Q: The target is 7,8-dihydroneopterin aldolase.

Target sequence: MISSNQDAAKTESEAVYTIRMMNCAFFAHHGVFDEEHKLGQRFYVDAILDVDPGNALENDDIDGTVHYGIAFAVIQDIITGRQRYLIETLALDVAKALAARFPQVKRAEITVRKPNAPVPGVLDHVEVTVVYPQ

Starting minibinder: GRKERRELLLALLRNHQRKAKAEMARVKANGGEPPDEDAPYAMYEEELAEFIAMIEEFIAEAEAQQ

The two are predicted to dock like this:
């Protein structure tokens, strides 16, 4: 029997659970300076994915959820592929790619960390966060 | 302007240099190998030395610009 309290399930979010892939590391050559394009550096990515698995959790069905290895490969392909000037753009690229690859992903929150940014001063890194869809 | 862009580039390069040299000390202490897969540069000693030399060349070039 389906519960008569379906009104409580009519939240704005369609997601049932969250996957957090934290501190994914890649060597890449993004930035606005030619020197950055030649040198490269490590970029770090956090991906927080809100997933609607349908019946996959009830059925223990790995095909109905998001496979972490495939998600990592999607992130890697974006980060190590086309060079971008802005890490904001890079984060959006990752978010869109994950949402396109995994229809179950209803919201992707992507953070990109850049350790060596053109900032006069002492700080550990610069990071930006993009949420898709907005 | 041009002076501000040069100063921003130097800030980036000097931070890169500082971090790379700190990593070189760790690599040398670890027999010339990066300490782990997620070390900041993940380079063997010879590769990291070449990388640091490139950073220093870029710093010298940027400092020579007026």
């Amino acid at each position: 029997m389906i519960s008569s309290n379906q009104d409580a399930a009519k939240t704005e979010s369609e997601a049932v659970y969250t996957i957090r892939m934290m501190n994914c590391a890649f060597f890449a050559h993004h930035g606005v300076f030619d020197e950055e394009h030649k040198l490269g550096q490590r970029f770090y990515v956090d991906a927080i994915l809100d997933v609607d698995p349908g019946n996959a959790l009830e059925n223990d069905d790995i095909d109905g959820t998001v496979h972490y290895g495939i998600a990592f490969a999607v992130i890697q392909d974006i980060i190590t592929g086309r060079q971008r000037y802005l890490i904001e753009t890079l984060a959006l690229d990752v978010a869109k790619a994950l949402a396109a690859r995994f229809p179950q992903v209803k919201r992707a929150e992507i953070t990109v960390r850049k350790p060596n940014a053109p900032v006069p001063g002492v700080l550990d890194h610069v990071e930006v966060t993009v949420v898709y869809p907005q | 302007g041009r002076k501000e862009r040069r100063e921003l580039l130097l800030a980036l390069l000097r931070n890169h240099q500082r971090k790379a040299k700190a990593e070189m000390a760790r690599v040398k202490a670890n027999g010339g190998e990066p300490p782990d897969e997620d070390a900041p540069y993940a380079m063997y000693e010879e590769e990291l030395a070449e990388f640091i030399a490139m950073i220093e060349e870029f710093i010298a070039e940027a400092e020579a610009q007026q």

A: All structures and binding outcomes here are computed predictions, and none has been measured.

Q: The first trial is L12I/M43R. Binder Leu12, in the first helix, touches the target's Glu36, Asn116, Ala117 and Pro118, while loop residue Met43 meets target Phe27. In what direction, if any, would predicted binding move?

A: Downward. Ile12 gains Phe33 but stops packing against Glu36 and Ala117, and Arg43 only grazes Phe27. Either mutation could cost hydrophobic contact. The starting design remains the template.

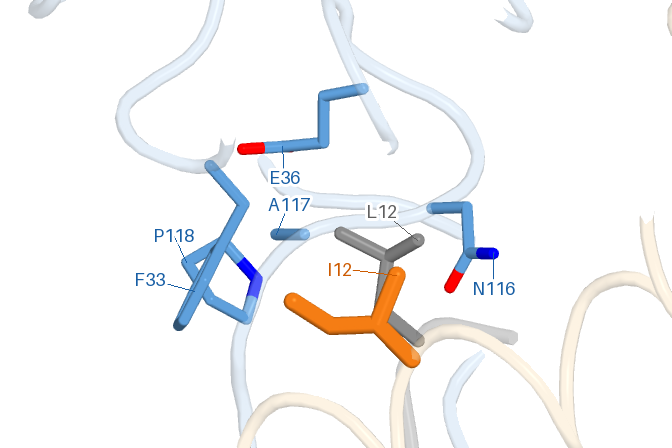
L12I near target Phe33 and Pro118, with the old side chain gray, the new one orange and target residues blue. Here and below, any dashes link polar atoms that lie close in one sampled model; the description keeps to bonds found in a majority of the models.

Q: Binder Leu8 rests on target Pro118 and Pro120, and Glu37's backbone hydrogen-bonds to target Arg42. How would L8M/E37I change the interaction?

A: It would weaken it, as modelled. Both positions keep their contacts, but binder His16 loses hydrogen bonds to target Gly40 and Asn116, so the cost may be indirect.

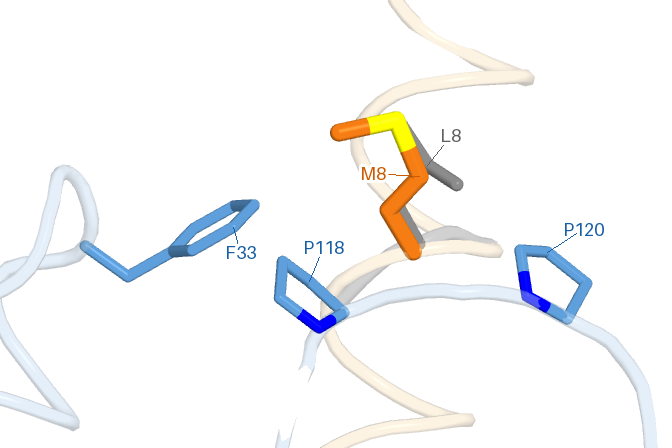
L8M beside target Phe33, Pro118 and Pro120.

Q: Does L12Y/E37Q, at the binder leucine by target Ala117 and the glutamate by target Arg42, strengthen the hold?

A: No, predicted binding gets weaker. Gln37 keeps the backbone bond, while Tyr12 loses Ala117, perhaps because a rigid ring fits there less closely.

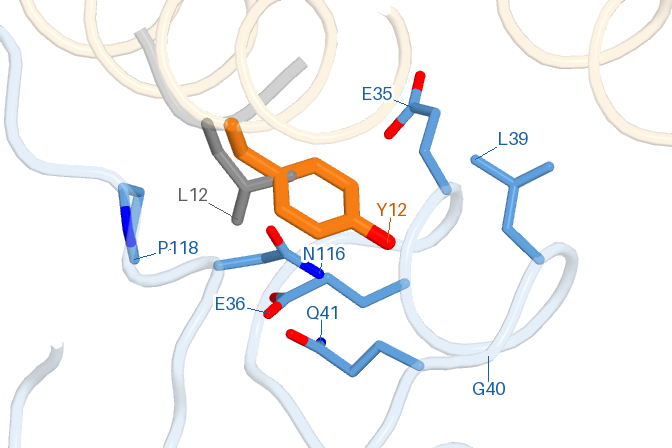
L12Y near target Glu36, Asn116 and Pro118.

Q: In the binder's first helix, His16 hydrogen-bonds to target Asn116 and the Gly40 backbone. In its loop, Asp38 brushes target Arg42 and Tyr44. Is complex formation favored or disfavored by H16Y/D38Y?

A: Favored, by prediction, and this becomes the template. Tyr16 keeps the Gly40 bond and spreads over target Leu39, Gly40, Gln41 and Asn116, whereas Tyr38 finds no stable partner. The larger ring at 16 plausibly fills space better, though neither mutation is tried alone.

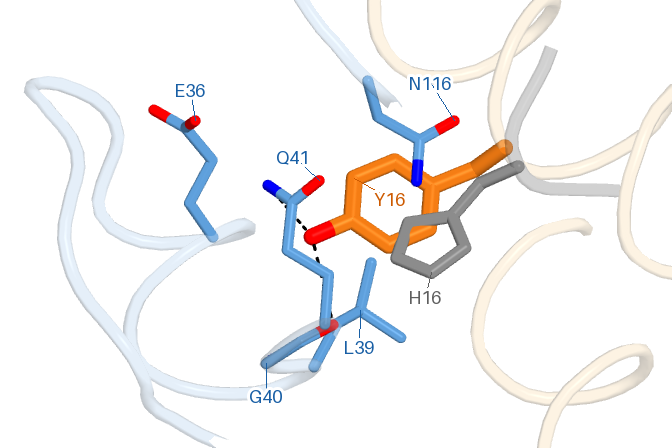
H16Y among target Leu39, Gly40, Gln41 and Asn116.

Q: Binder Asn15 hydrogen-bonds to target Asn116 and the Pro115 backbone. Would an N15S variant lose grip?

A: No, its predicted grip stays about the same. Ser15 still bonds to Asn116, and new contacts from binder Lys19 may offset the lost Pro115 bond. The template is unchanged.

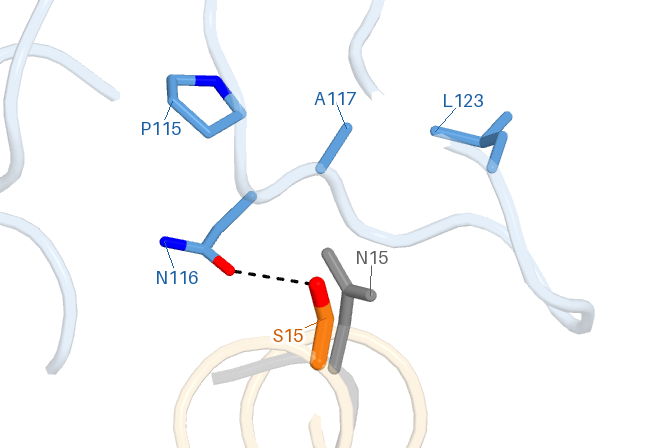
N15S beside target Pro115 and Asn116.

Q: The binder's loop residue Tyr41 lies against target Ala25, Phe26 and Phe27, with a backbone bond to Arg42. If the template acquires Y41F, which way would binding move?

A: Probably nowhere; the prediction stays flat. Phe41 hardly reaches Phe27, but binder Tyr38 picks up target Asn23 and Ala25. The loop seems able to trade contacts.

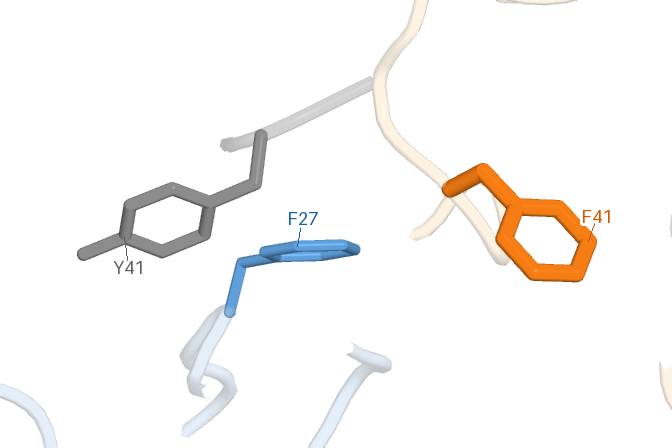
Y41F near target Phe27, with the old binder laid onto the new pose.

Q: Phe51, in the binder's second helix, contacts target Leu39. Where would F51Y move predicted binding?

A: It stays about level, so the mutation is not kept. Tyr51 retains Leu39 and adds a hydrogen bond to the target's Gly40 backbone. That bond may merely repay the cost of taking the hydroxyl out of water.

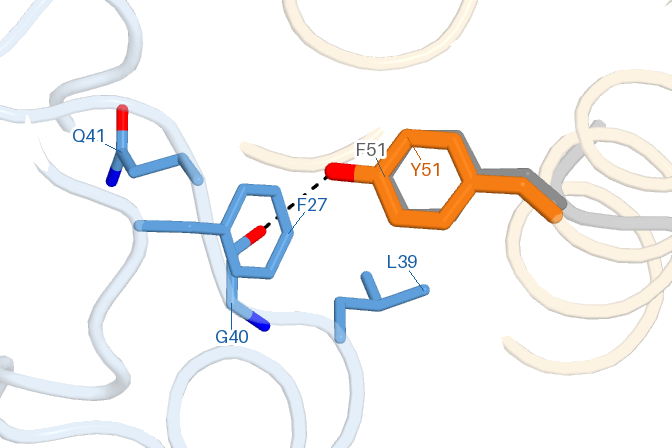
F51Y beside target Leu39 and Gly40.

Q: Binder Leu12 now touches target Phe33 as well, and Phe58, in the second helix, covers target Glu35, Lys38 and Leu39. How would L12I/F58W change the interaction?

A: It is predicted to weaken it greatly. Ile12 loses Asn116 and Ala117, while Trp58 keeps the same partners. Isoleucine's branching near the backbone and tryptophan's bulk could each disturb the fit.

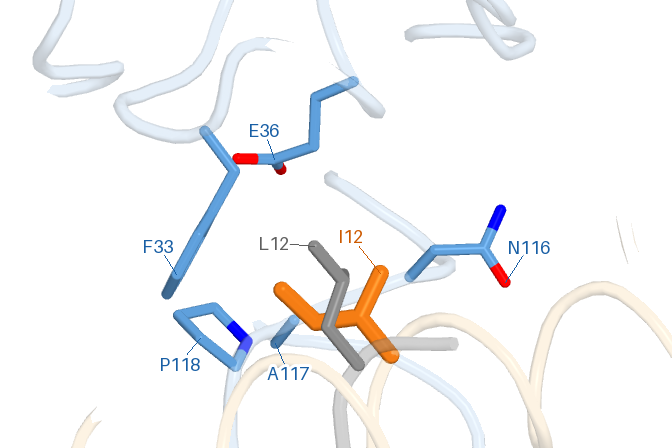
L12I among target Phe33, Glu36, Asn116, Ala117 and Pro118.

Q: Does F58D, replacing the binder ring over target Glu35, Lys38 and Leu39, strengthen the hold?

A: No, predicted binding gets far weaker, and no reliable bound arrangement emerges. Aspartate presumably cannot cover Leu39 and the nonpolar stems of the charged residues, and Glu35 may repel it.

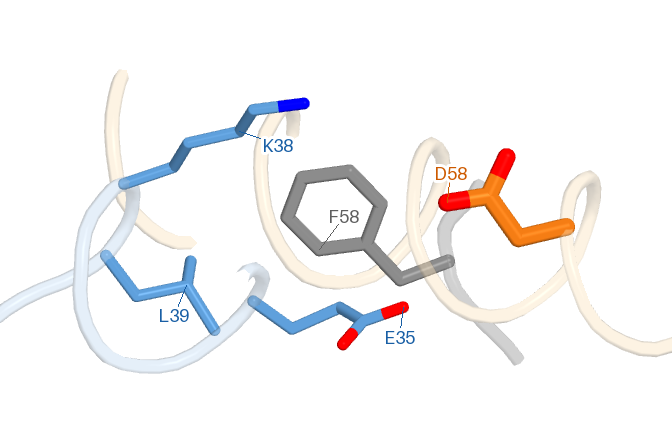
F58D near target Glu35, Lys38 and Leu39, with the variant laid onto the earlier design's pose.

Q: In the first helix, binder Leu8 touches target Pro118, and Leu9 touches target Phe33 and Glu35. Is complex formation favored by L8A/L9F?

A: It is strongly disfavored in the prediction. Both replacements keep those partners, so the contacts explain little. Shrinking one side chain while enlarging its neighbor may seat the helix differently.

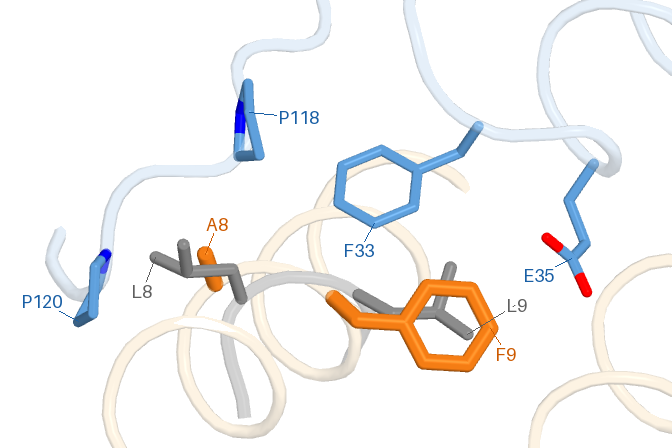
L9F and L8A beside target Phe33, Glu35, Pro118 and Pro120.

Q: Binder Leu12 spans target Phe33, Glu36 and Asn116 through Pro118, and second-helix Met54 touches target Leu39. Would L12F/M54Y loosen the grip?

A: Yes, the modelled grip loosens. Tyr54 keeps Leu39, but Phe12 loses Phe33 and Ala117, and binder Asn15 loses its bonds to target Pro115 and Asn116. A ring at 12 may displace the helix, although Tyr54 could contribute.

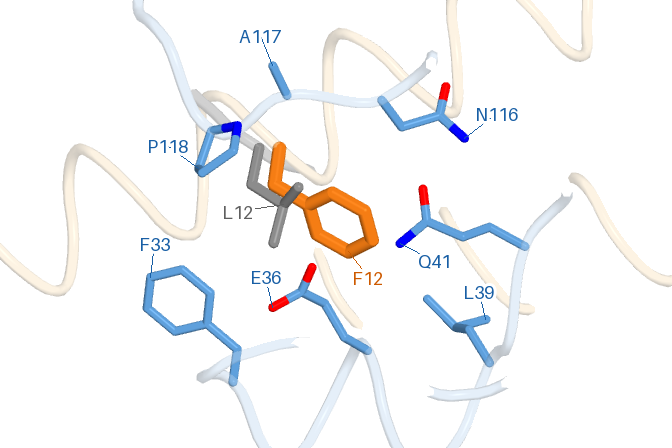
L12F among target Phe33, Glu36, Asn116, Ala117 and Pro118.

Q: If the template acquires F58N, at the phenylalanine against target Glu35, Lys38 and Leu39, which way would binding move?

A: Sharply downward, by prediction, with no dependable placement on the target. Asparagine is neutral yet fares like aspartate, suggesting that losing the nonpolar ring matters more than charge.

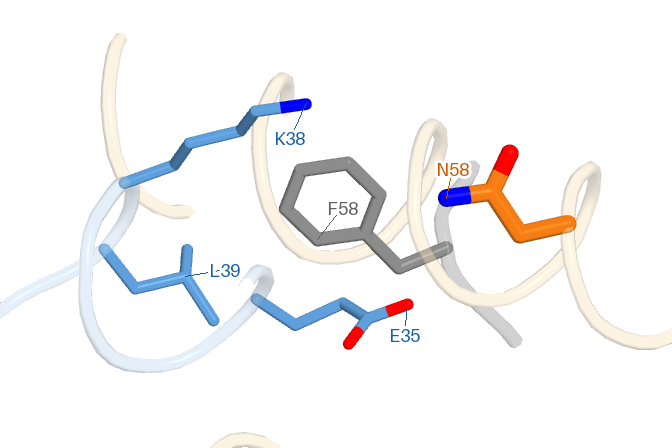
F58N near target Glu35, Lys38 and Leu39, with the variant laid onto the earlier design's pose.

Q: Binder Leu9 and Leu12 both touch target Phe33, with Leu12 also reaching Asn116 through Pro118. In what direction would L9V/L12H move predicted binding?

A: Far downward. Val9 keeps its partners. His12 bonds to the target's Asn116 backbone but loses Phe33 and Ala117, and binder Asn15 again loses its bonds. The new polar contact seems a poor substitute for leucine's packing, and valine is also less suited to helices.

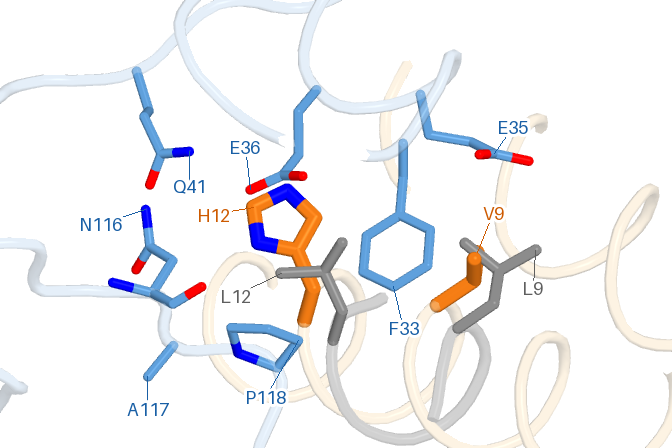
L12H and L9V near target Phe33, Glu35, Asn116 and Pro118.

Q: Binder Leu9 meets target Phe33 and Glu35, and Phe51 meets target Leu39. How would L9Y/F51M change the interaction?

A: It is expected to weaken it greatly. Both keep their partners, and Tyr9 even hydrogen-bonds to Glu35, but binder Asn15 loses its bond to target Asn116 and Phe58 loses target Lys38. Position 9 may need leucine's shape, though each replacement there comes with another mutation.

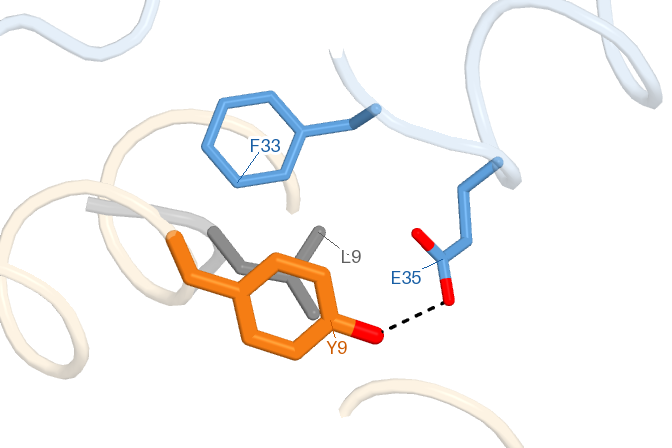
L9Y beside target Phe33 and Glu35.

Q: Ala11, in the binder's first helix, sits against target Pro120. Does A11F strengthen the hold?

A: No, predicted binding gets much weaker, with no trustworthy complex. The helix probably lies too close to that target loop to admit a ring.

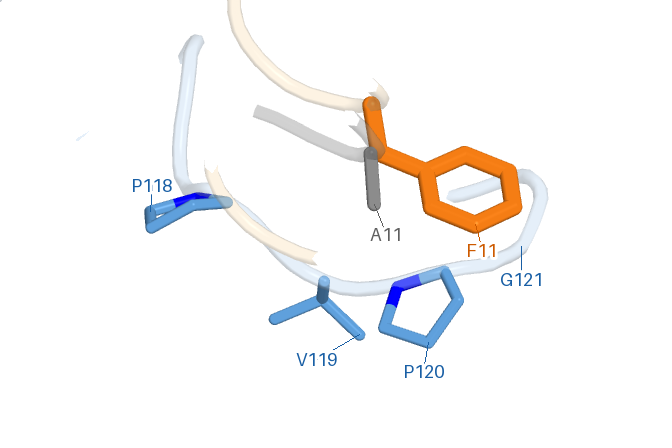
A11F beside target Pro118, Val119, Pro120 and Gly121.

Q: The binder's loop residue Ala42 only skims target Arg42. Is complex formation favored or disfavored by A42G?

A: Favored, in the prediction, making this the new template. Gly42 itself still makes little contact, but binder Glu37 regains a backbone bond to target Arg42 and Tyr38 settles on target Asn23, while binder Glu23 loses a salt bridge to Arg42. Glycine's flexibility may help the loop fit, though similar shifts accompany Y41F without a gain.

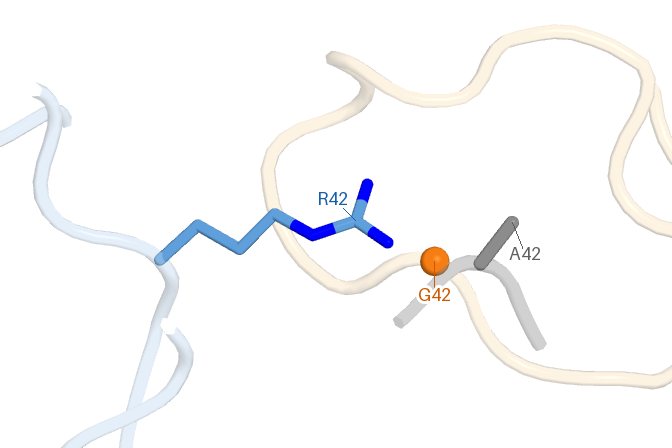
A42G near target Arg42.

Q: The backbone of binder Ala39 hydrogen-bonds to target Arg42 and Tyr44, and Met54 touches target Leu39. Would A39W/M54F loosen the grip?

A: Yes, the predicted grip loosens. The larger side chains keep those contacts and add none, while binder Tyr16 loses a backbone bond to target Asn116. Crowding is possible, but the contacts do not settle the cause.

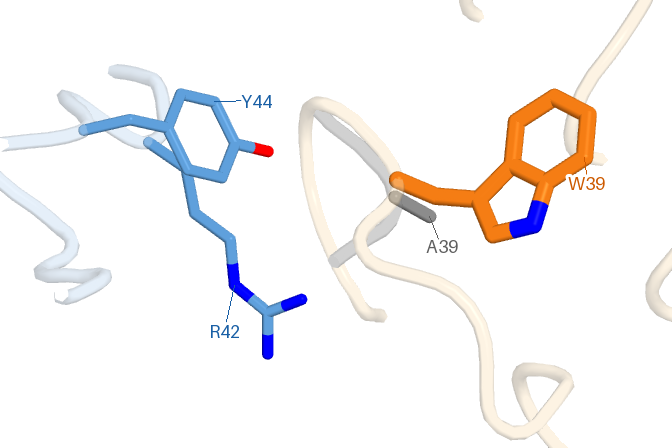
A39W beside target Arg42 and Tyr44.

Q: Which design is best overall?

A: The template carrying H16Y/D38Y/A42G, which is predicted to bind far better than the start, with a confidently modelled interface.

Final sequence: GRKERRELLLALLRNYQRKAKAEMARVKANGGEPPDEYAPYGMYEEELAEFIAMIEEFIAEAEAQQ

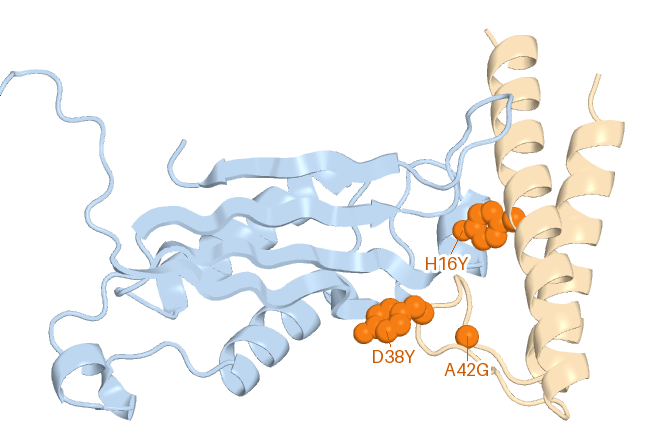
The final complex, with the target pale blue, the binder pale orange and side chains that differ from the start as orange spheres.

Q: What does this target want from a binder?

A: The predictions favor closely fitting nonpolar side chains along the first helix: leucines at 8, 9 and 12 against the target's Phe33 and proline-rich loop, and a small alanine at 11 facing Pro120. Every replacement for Leu12 loses target Ala117, although each comes paired with another mutation. Position 15 accepts asparagine or serine for bonding to target Asn116, and Tyr16, introduced alongside Tyr38, covers the target from Leu39 to Gln41.

In the second helix, the predictions favor phenylalanine or tyrosine at 51, Met54, Ile55 and especially Phe58, all gathered around target Leu39. The binder's loop meets target Arg42 and Tyr44 largely through backbone bonds, and does better with glycine at 42.

They argue against bulk at 11 and small polar residues at 58 and, less certainly, against rings at 9, 12 and 54 or trading snug packing for an extra hydrogen bond.